Student: The target is a nuclear transport factor 2 family protein from Pelagibacterium: MDEPERIVTSWCDAITRRDKDAFLGLCHEAVAFYGPEGAGVGHEVVSDWFDAEPMRITIKDMRTDGLTVRLDHHIDWLDANGDVEYEADNAAQIEIRDAKVYSYRRVEEPPHVAEDPVVSP

The starting nanobody, numbered sequentially along its chain, is: QVQLVESGGGLVQPGGRLRLSCAASGFTFIVYKMQWYRQSPGTERELVAAIRWGFGRIDYGDSVKGRFTISRDNAKTTVYLEMNSLKPEDTATYYCSATHGSTTYWGRGTQVTVSS

This is the structural model for those sequences.
Amino acid sequence: MDEPERIVTSWCDAITRRDKDAFLGLCHEAVAFYGPEGAGVGHEVVSDWFDAEPMRITIKDMRTDGLTVRLDHHIDWLDANGDVEYEADNAAQIEIRDAKVYSYRRVEEPPHVAEDPVVSP
Amino acid sequence: QVQLVESGGGLVQPGGRLRLSCAASGFTFIVYKMQWYRQSPGTERELVAAIRWGFGRIDYGDSVKGRFTISRDNAKTTVYLEMNSLKPEDTATYYCSATHGSTTYWGRGTQVTVSS
Repeated sequence: MDEPERIVTSWCDAITRRDKDAFLGLCHEAVAFYGPEGAGVGHEVVSDWFDAEPMRITIKDMRTDGLTVRLDHHIDWLDANGDVEYEADNAAQIEIRDAKVYSYRRVEEPPHVAEDPVVSP
Repeated sequence: QVQLVESGGGLVQPGGRLRLSCAASGFTFIVYKMQWYRQSPGTERELVAAIRWGFGRIDYGDSVKGRFTISRDNAKTTVYLEMNSLKPEDTATYYCSATHGSTTYWGRGTQVTVSS
């Protein structure tokens, strides 16, 4: 497993385990999340995101080109009891810098995942 | 000071469309969940749609799913509601709302009336 893929796997695992210190430790200080709505940048923004959106990530596929990882993943958003209340499939391009996640950029989302999320009772 | 200013409401015929906007200021927009609620006289306020930033989660009320689309533009600190296939039961005051932690801000609302 390439070092960029190991970093992305650990980063996703930290999110799933709800280990905030491990998550921030794998985020570059200038980390950015990009989507159609714009970008959020820095540890404070992603720390707030982490607290606000408990989730489990299942990696479906990773493809690496240098320090860029294409990640296909499934997301279960969790309620306060740890039960799945929403789910979606995402695709993202992740850039690694200084052995940390420098960016997470959502790419073309599958139509039924991004626009019709599955709600778990 | 915090402001949420809704616009785009009006009178429209059944089957019509409207686009609501909510211009936000006075807080760190990106960390807030942005929401549209609606209320008719004599009823409780109900969630229409909510949007967070990050991994793309969006929530819709059952009665509007498939007809309404929420979006946000973080650079313009603005949230939108595209309303299609409007029905008389969509008649309500529509409120923009912003939530972070235990803090919730509300706009003044904009009236949408769907009538022939």

Tutor: All structures and binding effects here are computed, not measured.

Student: What happens with W53F and F55W in the binder's CDR2?

Tutor: They are predicted to weaken binding greatly, leaving no reliable pose and so no new contacts to inspect. Originally, binder W53 lies against target F33, E37, G40 and V45, while binder F55 sits in a hydrophobic pocket that includes target W11, W49, I75, W77 and Y104. Keeping both positions aromatic is apparently not enough.

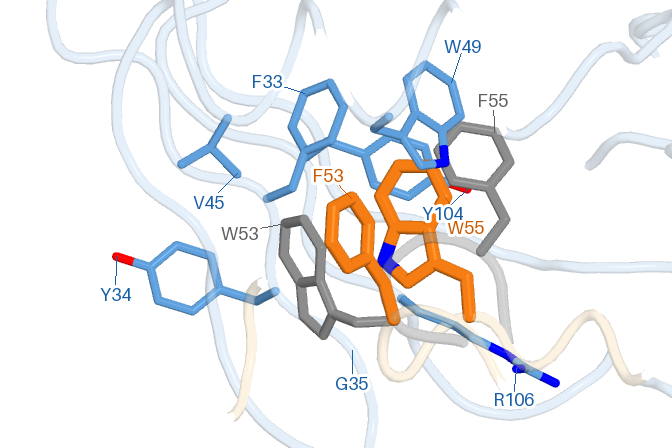
Binder F55W and W53F near target F33, W49 and Y104, with old side chains gray, new ones orange and target residues blue. These views use one predicted model apiece and draw its polar contacts as dashes; the discussion ignores those that don't recur across predictions.

Student: How about F55I with D59K?

Tutor: That candidate comes out far behind in the prediction, with no dependable placement. Binder D59 only grazes target Y86, so I suspect the other swap: branched isoleucine may fit the pocket poorly where a flat ring sat. The pairing leaves this unproven.

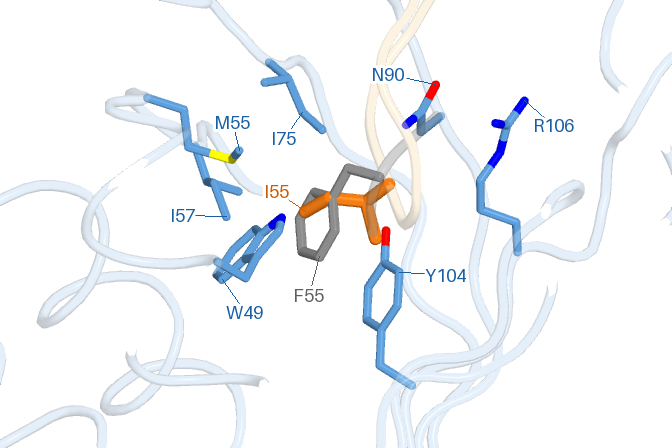
Binder F55I with target W49, I75 and Y104.

Student: And W53I, F55E and D59W?

Tutor: The modelled interaction gets much weaker, and the pose is unresolved. Glutamate would bring a charge among the target's pocket hydrophobes, where shedding water is costly, while isoleucine gives up tryptophan's broad face against target F33 and G40.

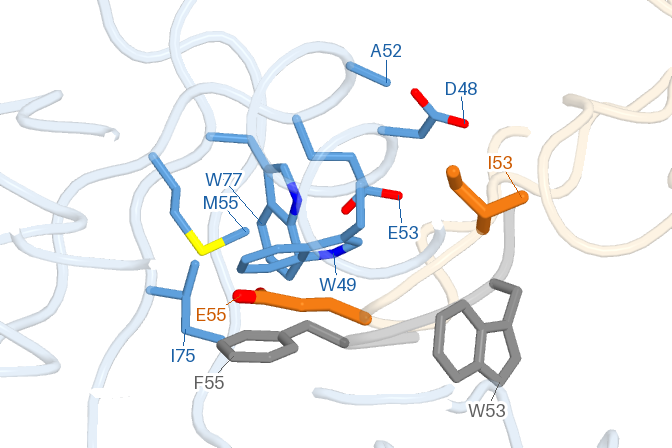
Binder F55E and W53I, laid onto the earlier pose, near target W49, I75 and W77.

Student: What do I30L, W53D and F55L do?

Tutor: They are expected to reduce affinity sharply, with no clear binding mode. Binder I30, in CDR1, rests on target G40 and V45, and leucine is a modest change there. Aspartate at binder 53 seems harsher, replacing a large ring with a negative charge beside target E37.

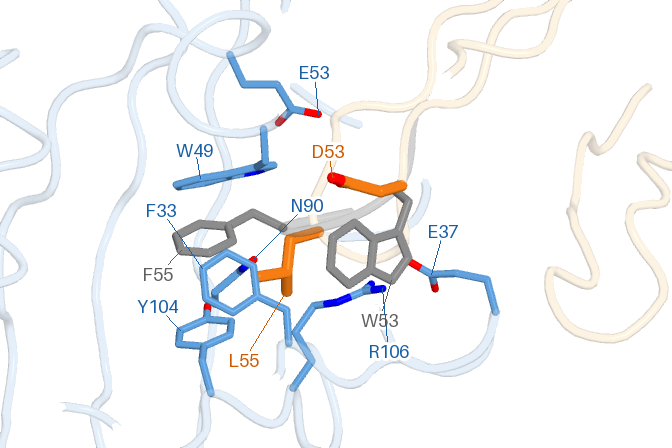
Binder F55L and W53D, laid onto the earlier pose, near target F33, E37 and W49.

Student: What about I30S, R52K and G54A?

Tutor: This candidate is predicted to bind far more weakly and has no settled pose. Binder R52 hydrogen-bonds to the backbone of target A52, and binder G54 uses its backbone to bond with target E37 and R106. Shorter lysine might miss its partner, and serine offers less packing than isoleucine, but the effects cannot be separated.

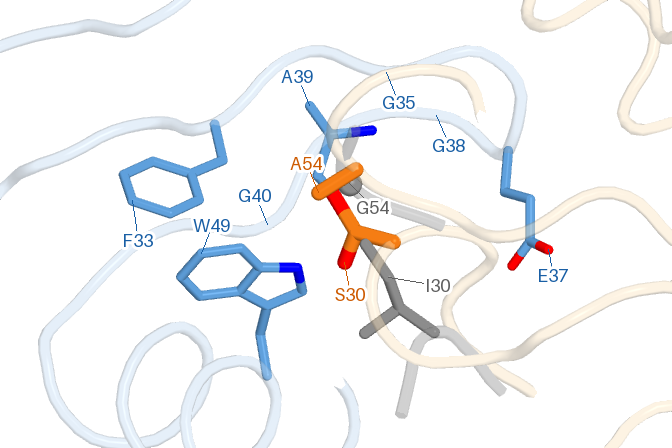
Binder G54A and I30S near target F33, E37 and G40.

Student: Suppose the swaps are R52S and G56D?

Tutor: The prediction puts them far behind, without a trustworthy pose. Serine probably cannot reach target A52 as arginine does, and it removes a positive charge beside target E53. Binder G56 only brushes target R106, so its contacts reveal little about aspartate's effect.

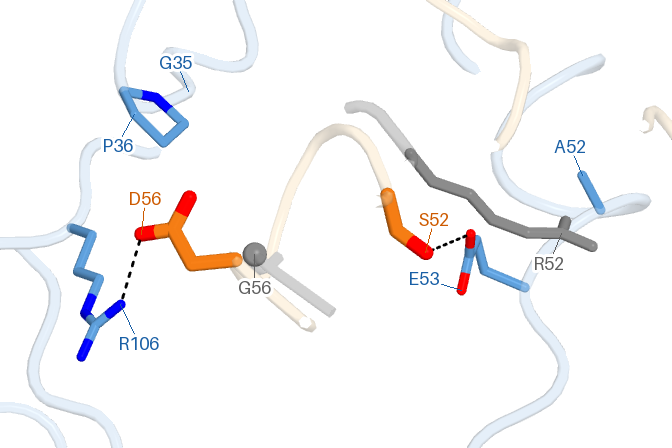
Binder R52S and G56D near target A52, E53 and R106.

Student: How do F55P and G56S fare?

Tutor: Predicted binding weakens greatly, and no convincing complex forms. The backbone of binder F55 hydrogen-bonds to target N90. Proline has no amide hydrogen and restricts the backbone, so it may distort this turn, especially with the neighbouring glycine also gone.

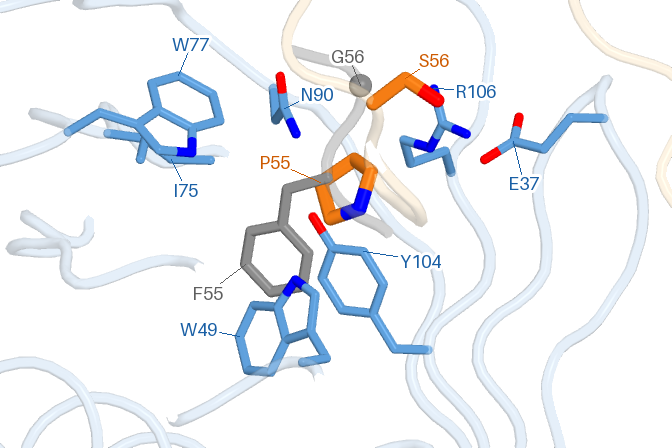
Binder F55P and G56S, laid onto the earlier pose, near target W49, N90 and R106.

Student: What if both become leucine, W53L and F55L?

Tutor: Affinity is expected to drop steeply, with the pose left uncertain. Both original rings touch target F33. Leucine preserves their greasy character but not their flat shape, which suggests that hydrophobicity alone does not secure the fit.

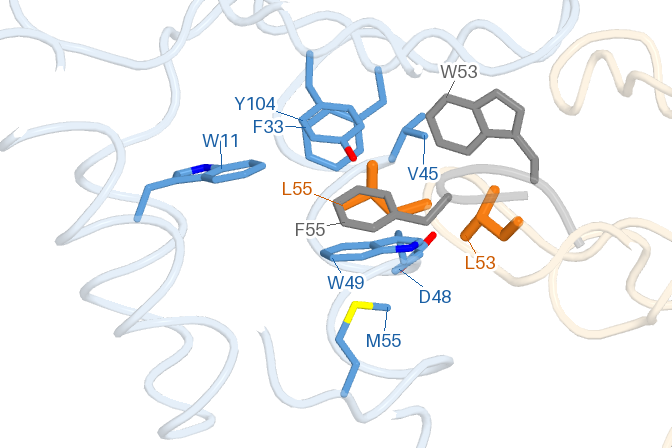
Binder F55L and W53L near target W11, F33 and W49.

Student: And R52E with F55K?

Tutor: The modelled interaction becomes far weaker and lacks a credible pose. Glutamate at binder 52 would face the like charge of target E53, and lysine would carry a charge into the hydrophobic pocket. Either could be costly.

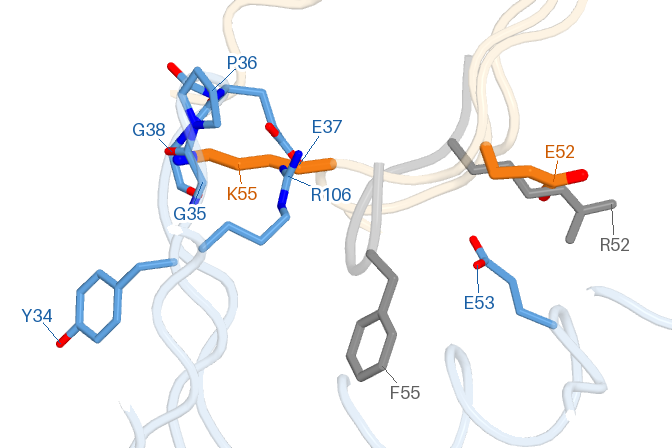
Binder F55K and R52E, laid onto the earlier pose, near target E37, E53 and R106.

Student: What comes of G54F and T103E?

Tutor: They are predicted to weaken binding severely, with no firm placement. Binder T103, in CDR3, has no consistent target contact. A rigid ring at binder 54 may crowd the turn that bonds to target E37 and R106, though an indirect effect of the glutamate remains possible.

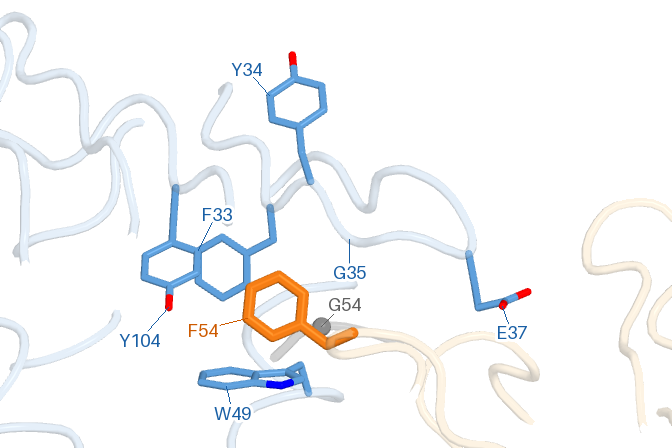
Binder G54F near target F33, Y34 and W49.

Student: What about G54L with F55M?

Tutor: This candidate is predicted to bind more tightly and becomes the current lead, carrying both swaps forward. Binder L54 now packs against target F33, Y34, W49 and Y104, keeping the backbone bond to R106 but not E37. Binder M55 retains much of the pocket and the bond to target N90, while giving up target F33 and M55.

The pose shifts too: binder K33 gains a salt bridge to target E53, and binder R57 loses one to target E85. My inference is that flexible methionine leaves room for leucine to share the aromatic surface, but neither swap is isolated.

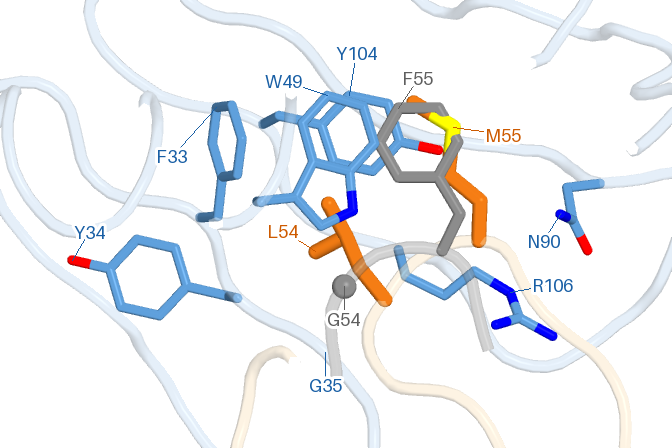
Binder F55M and G54L among target F33, Y34, W49 and Y104.

Student: From there, what do I51M, M55S and R57W do?

Tutor: They are expected to enhance affinity, so all three enter the current lead. Binder M51 touches target E37, as isoleucine did. Binder S55 gives up most of the pocket, keeping target W77 and making a backbone bond to R106. Binder W57 packs against target W77 and Y86. The arginine it replaces bonded to target Y86 and D89, but sat near positively charged R106.

Elsewhere, binder H100 gains a hydrogen bond to target D48, while binder K33 loses its bridge to target E53 and binder L54 its bond to R106. Aromatic packing and relief of charge repulsion may outweigh the losses, though the credit belongs to the set.

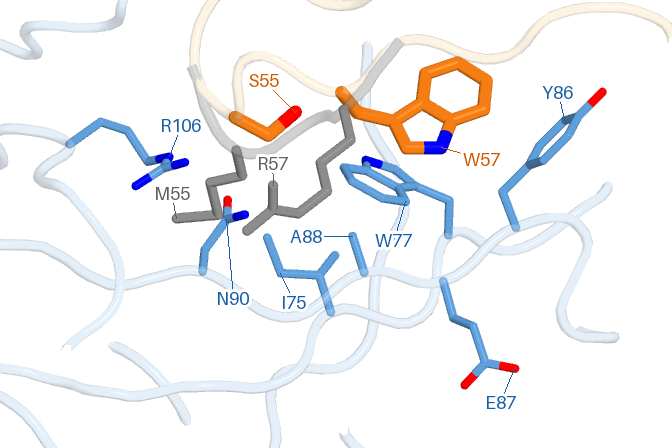
Binder M55S and R57W near target W77, Y86 and R106.

Student: How does W53N with L54W compare?

Tutor: It falls far behind the current lead in the prediction, with no reliable pose. Binder W53 spans target F33, the E37 to G40 stretch and W49, and hydrogen-bonds to the G38 backbone. Asparagine cannot cover that surface, and tryptophan may be too bulky for leucine's place.

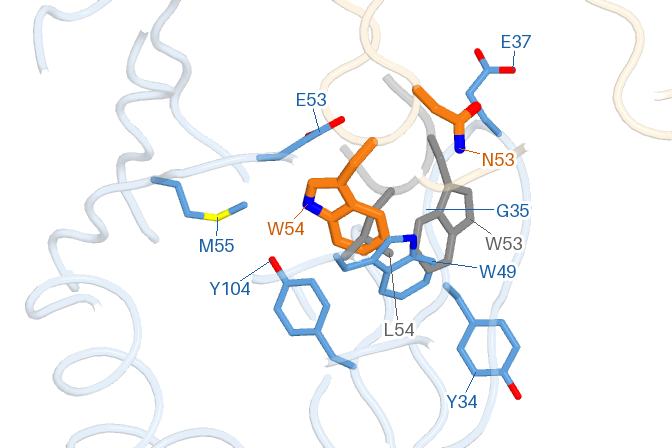
Binder L54W and W53N near target Y34, E37 and W49.

Student: And restoring starting residues with L54G, S55F and W57R?

Tutor: The candidate is predicted to bind much more weakly than the current lead. It removes leucine's packing on target F33, W49 and Y104, and tryptophan's on W77 and Y86. It also has no dependable pose, although it differs from the start only by binder M51. The contacts do not explain that.

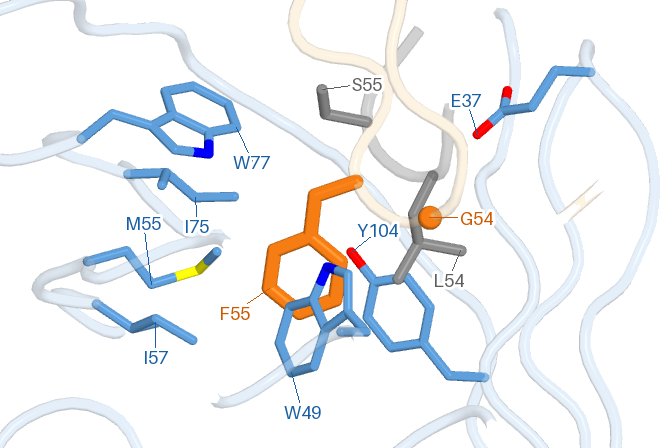
Binder S55F and L54G near target W49, W77 and Y104.

Student: What happens with W57V and G101W?

Tutor: The modelled interaction weakens drastically, and the placement is unclear. Valine offers target W77 and Y86 much less surface. Binder G101, in CDR3, makes a backbone-to-backbone hydrogen bond with target A52, a close approach that a bulky side chain could obstruct.

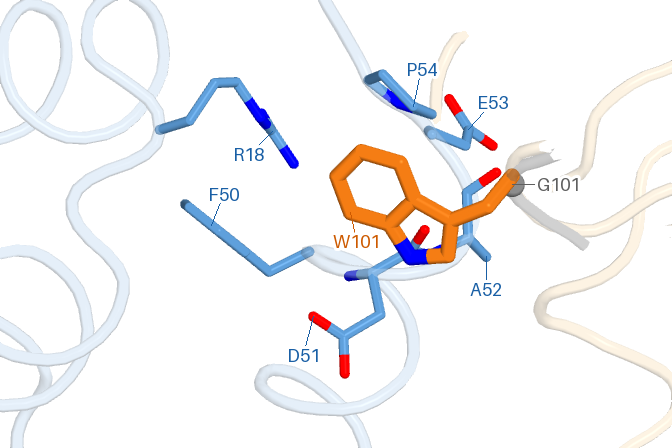
Binder G101W, laid onto the earlier pose, near target D51, A52 and E53.

Student: What about I30V, L54I and H100W?

Tutor: A large loss of affinity is expected, with no settled pose. Binder I30 now hardly reaches target A39, so the other swaps look likelier causes. Isoleucine branches closer to the backbone than leucine and may fit the aromatic surface poorly. Tryptophan may not reproduce binder H100's hydrogen bonds to the side chain and backbone of target D48.

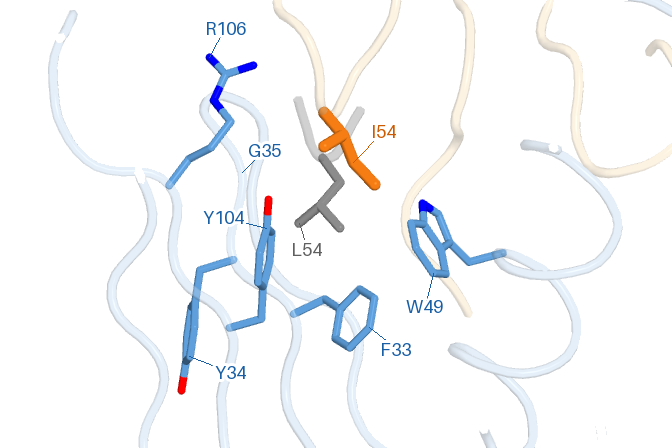
Binder L54I near target F33, W49 and Y104.

Student: How do T28H, V31Y and S55W turn out?

Tutor: They come out far behind in the prediction, without a convincing complex. Binder T28 just skims target D48, but binder V31 nestles against target D48, W49 and A52, where tyrosine may not fit. Tryptophan at binder 55 could also compete for space with its neighbours L54 and W57.

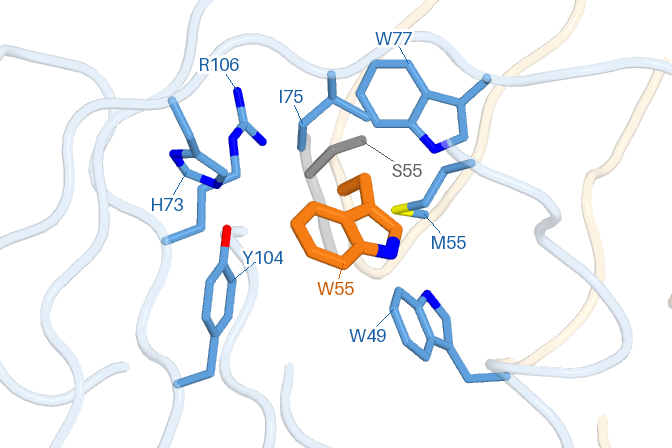
Binder S55W near target W49, I75 and W77.

Student: And L54F with G56D?

Tutor: This pair is predicted to weaken binding greatly and gives no clear pose. Phenylalanine might seem suited to target F33, W49 and Y104, but it is larger and stiffer than leucine. Binder G56 scarcely meets target P36, so glycine may matter more for the turn's shape than for contact.

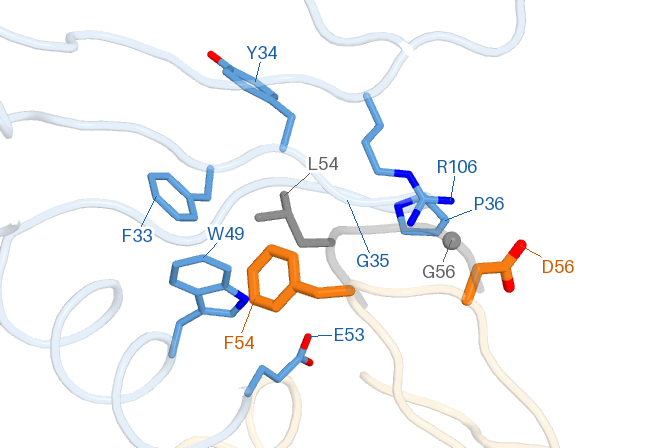
Binder L54F and G56D near target F33, P36 and W49.

Student: What do G56V, W57Y and G101L do?

Tutor: The modelled interaction gets far weaker, with no trustworthy placement. Tyrosine keeps a ring for target W77 and Y86, albeit a smaller one. Replacing both glycines may strain the CDR2 turn and disturb CDR3's backbone bond to target A52, so tyrosine cannot be judged alone.

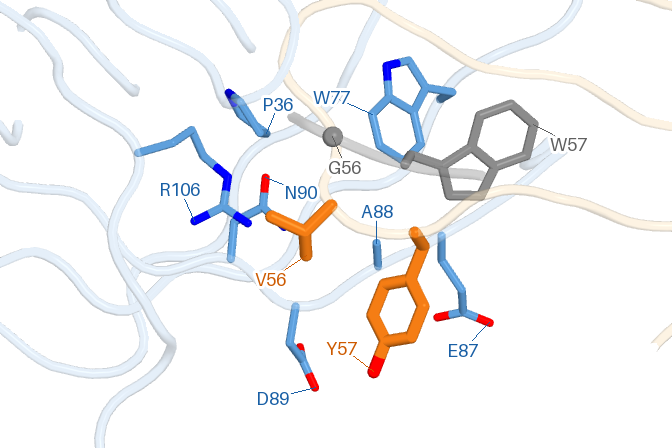
Binder W57Y and G56V, laid onto the earlier pose, near target P36, W77 and R106.

Student: Which design is best overall?

Tutor: The one carrying I51M, G54L, F55S and R57W, which has a confidently modelled interface and is predicted to bind far more tightly than the start: QVQLVESGGGLVQPGGRLRLSCAASGFTFIVYKMQWYRQSPGTERELVAAMRWLSGWIDYGDSVKGRFTISRDNAKTTVYLEMNSLKPEDTATYYCSATHGSTTYWGRGTQVTVSS

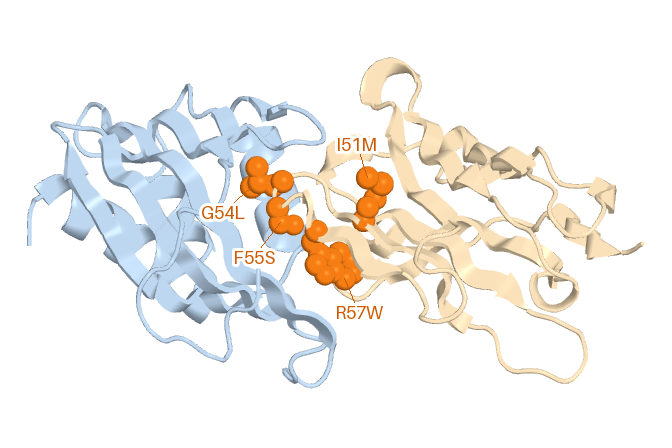
The final complex, with the target pale blue, the binder pale orange and side chains that differ from the start as orange spheres.

Student: So what does this target want from a binder?

Tutor: The predictions favor a CDR2 shaped to the target's aromatic surface: binder W53 across target F33, W49 and the E37 to G40 stretch, binder L54 against target F33, W49 and Y104, and binder W57 on target W77 and Y86. In that setting, a small serine suffices at binder 55.

Around this core, they favor compact binder V31 against target W49 and A52, and partners for the target's acids: binder R52 with E53, binder K33 with E85, and binder H100 with D48. They also favor keeping glycine at binder 56 and 101.

They disfavor candidates that replace binder W53 or R52, put a ring at binder 54, or put a charge, proline or tryptophan at binder 55. Since every swap comes with others, these preferences are clearer for combinations than for any single residue.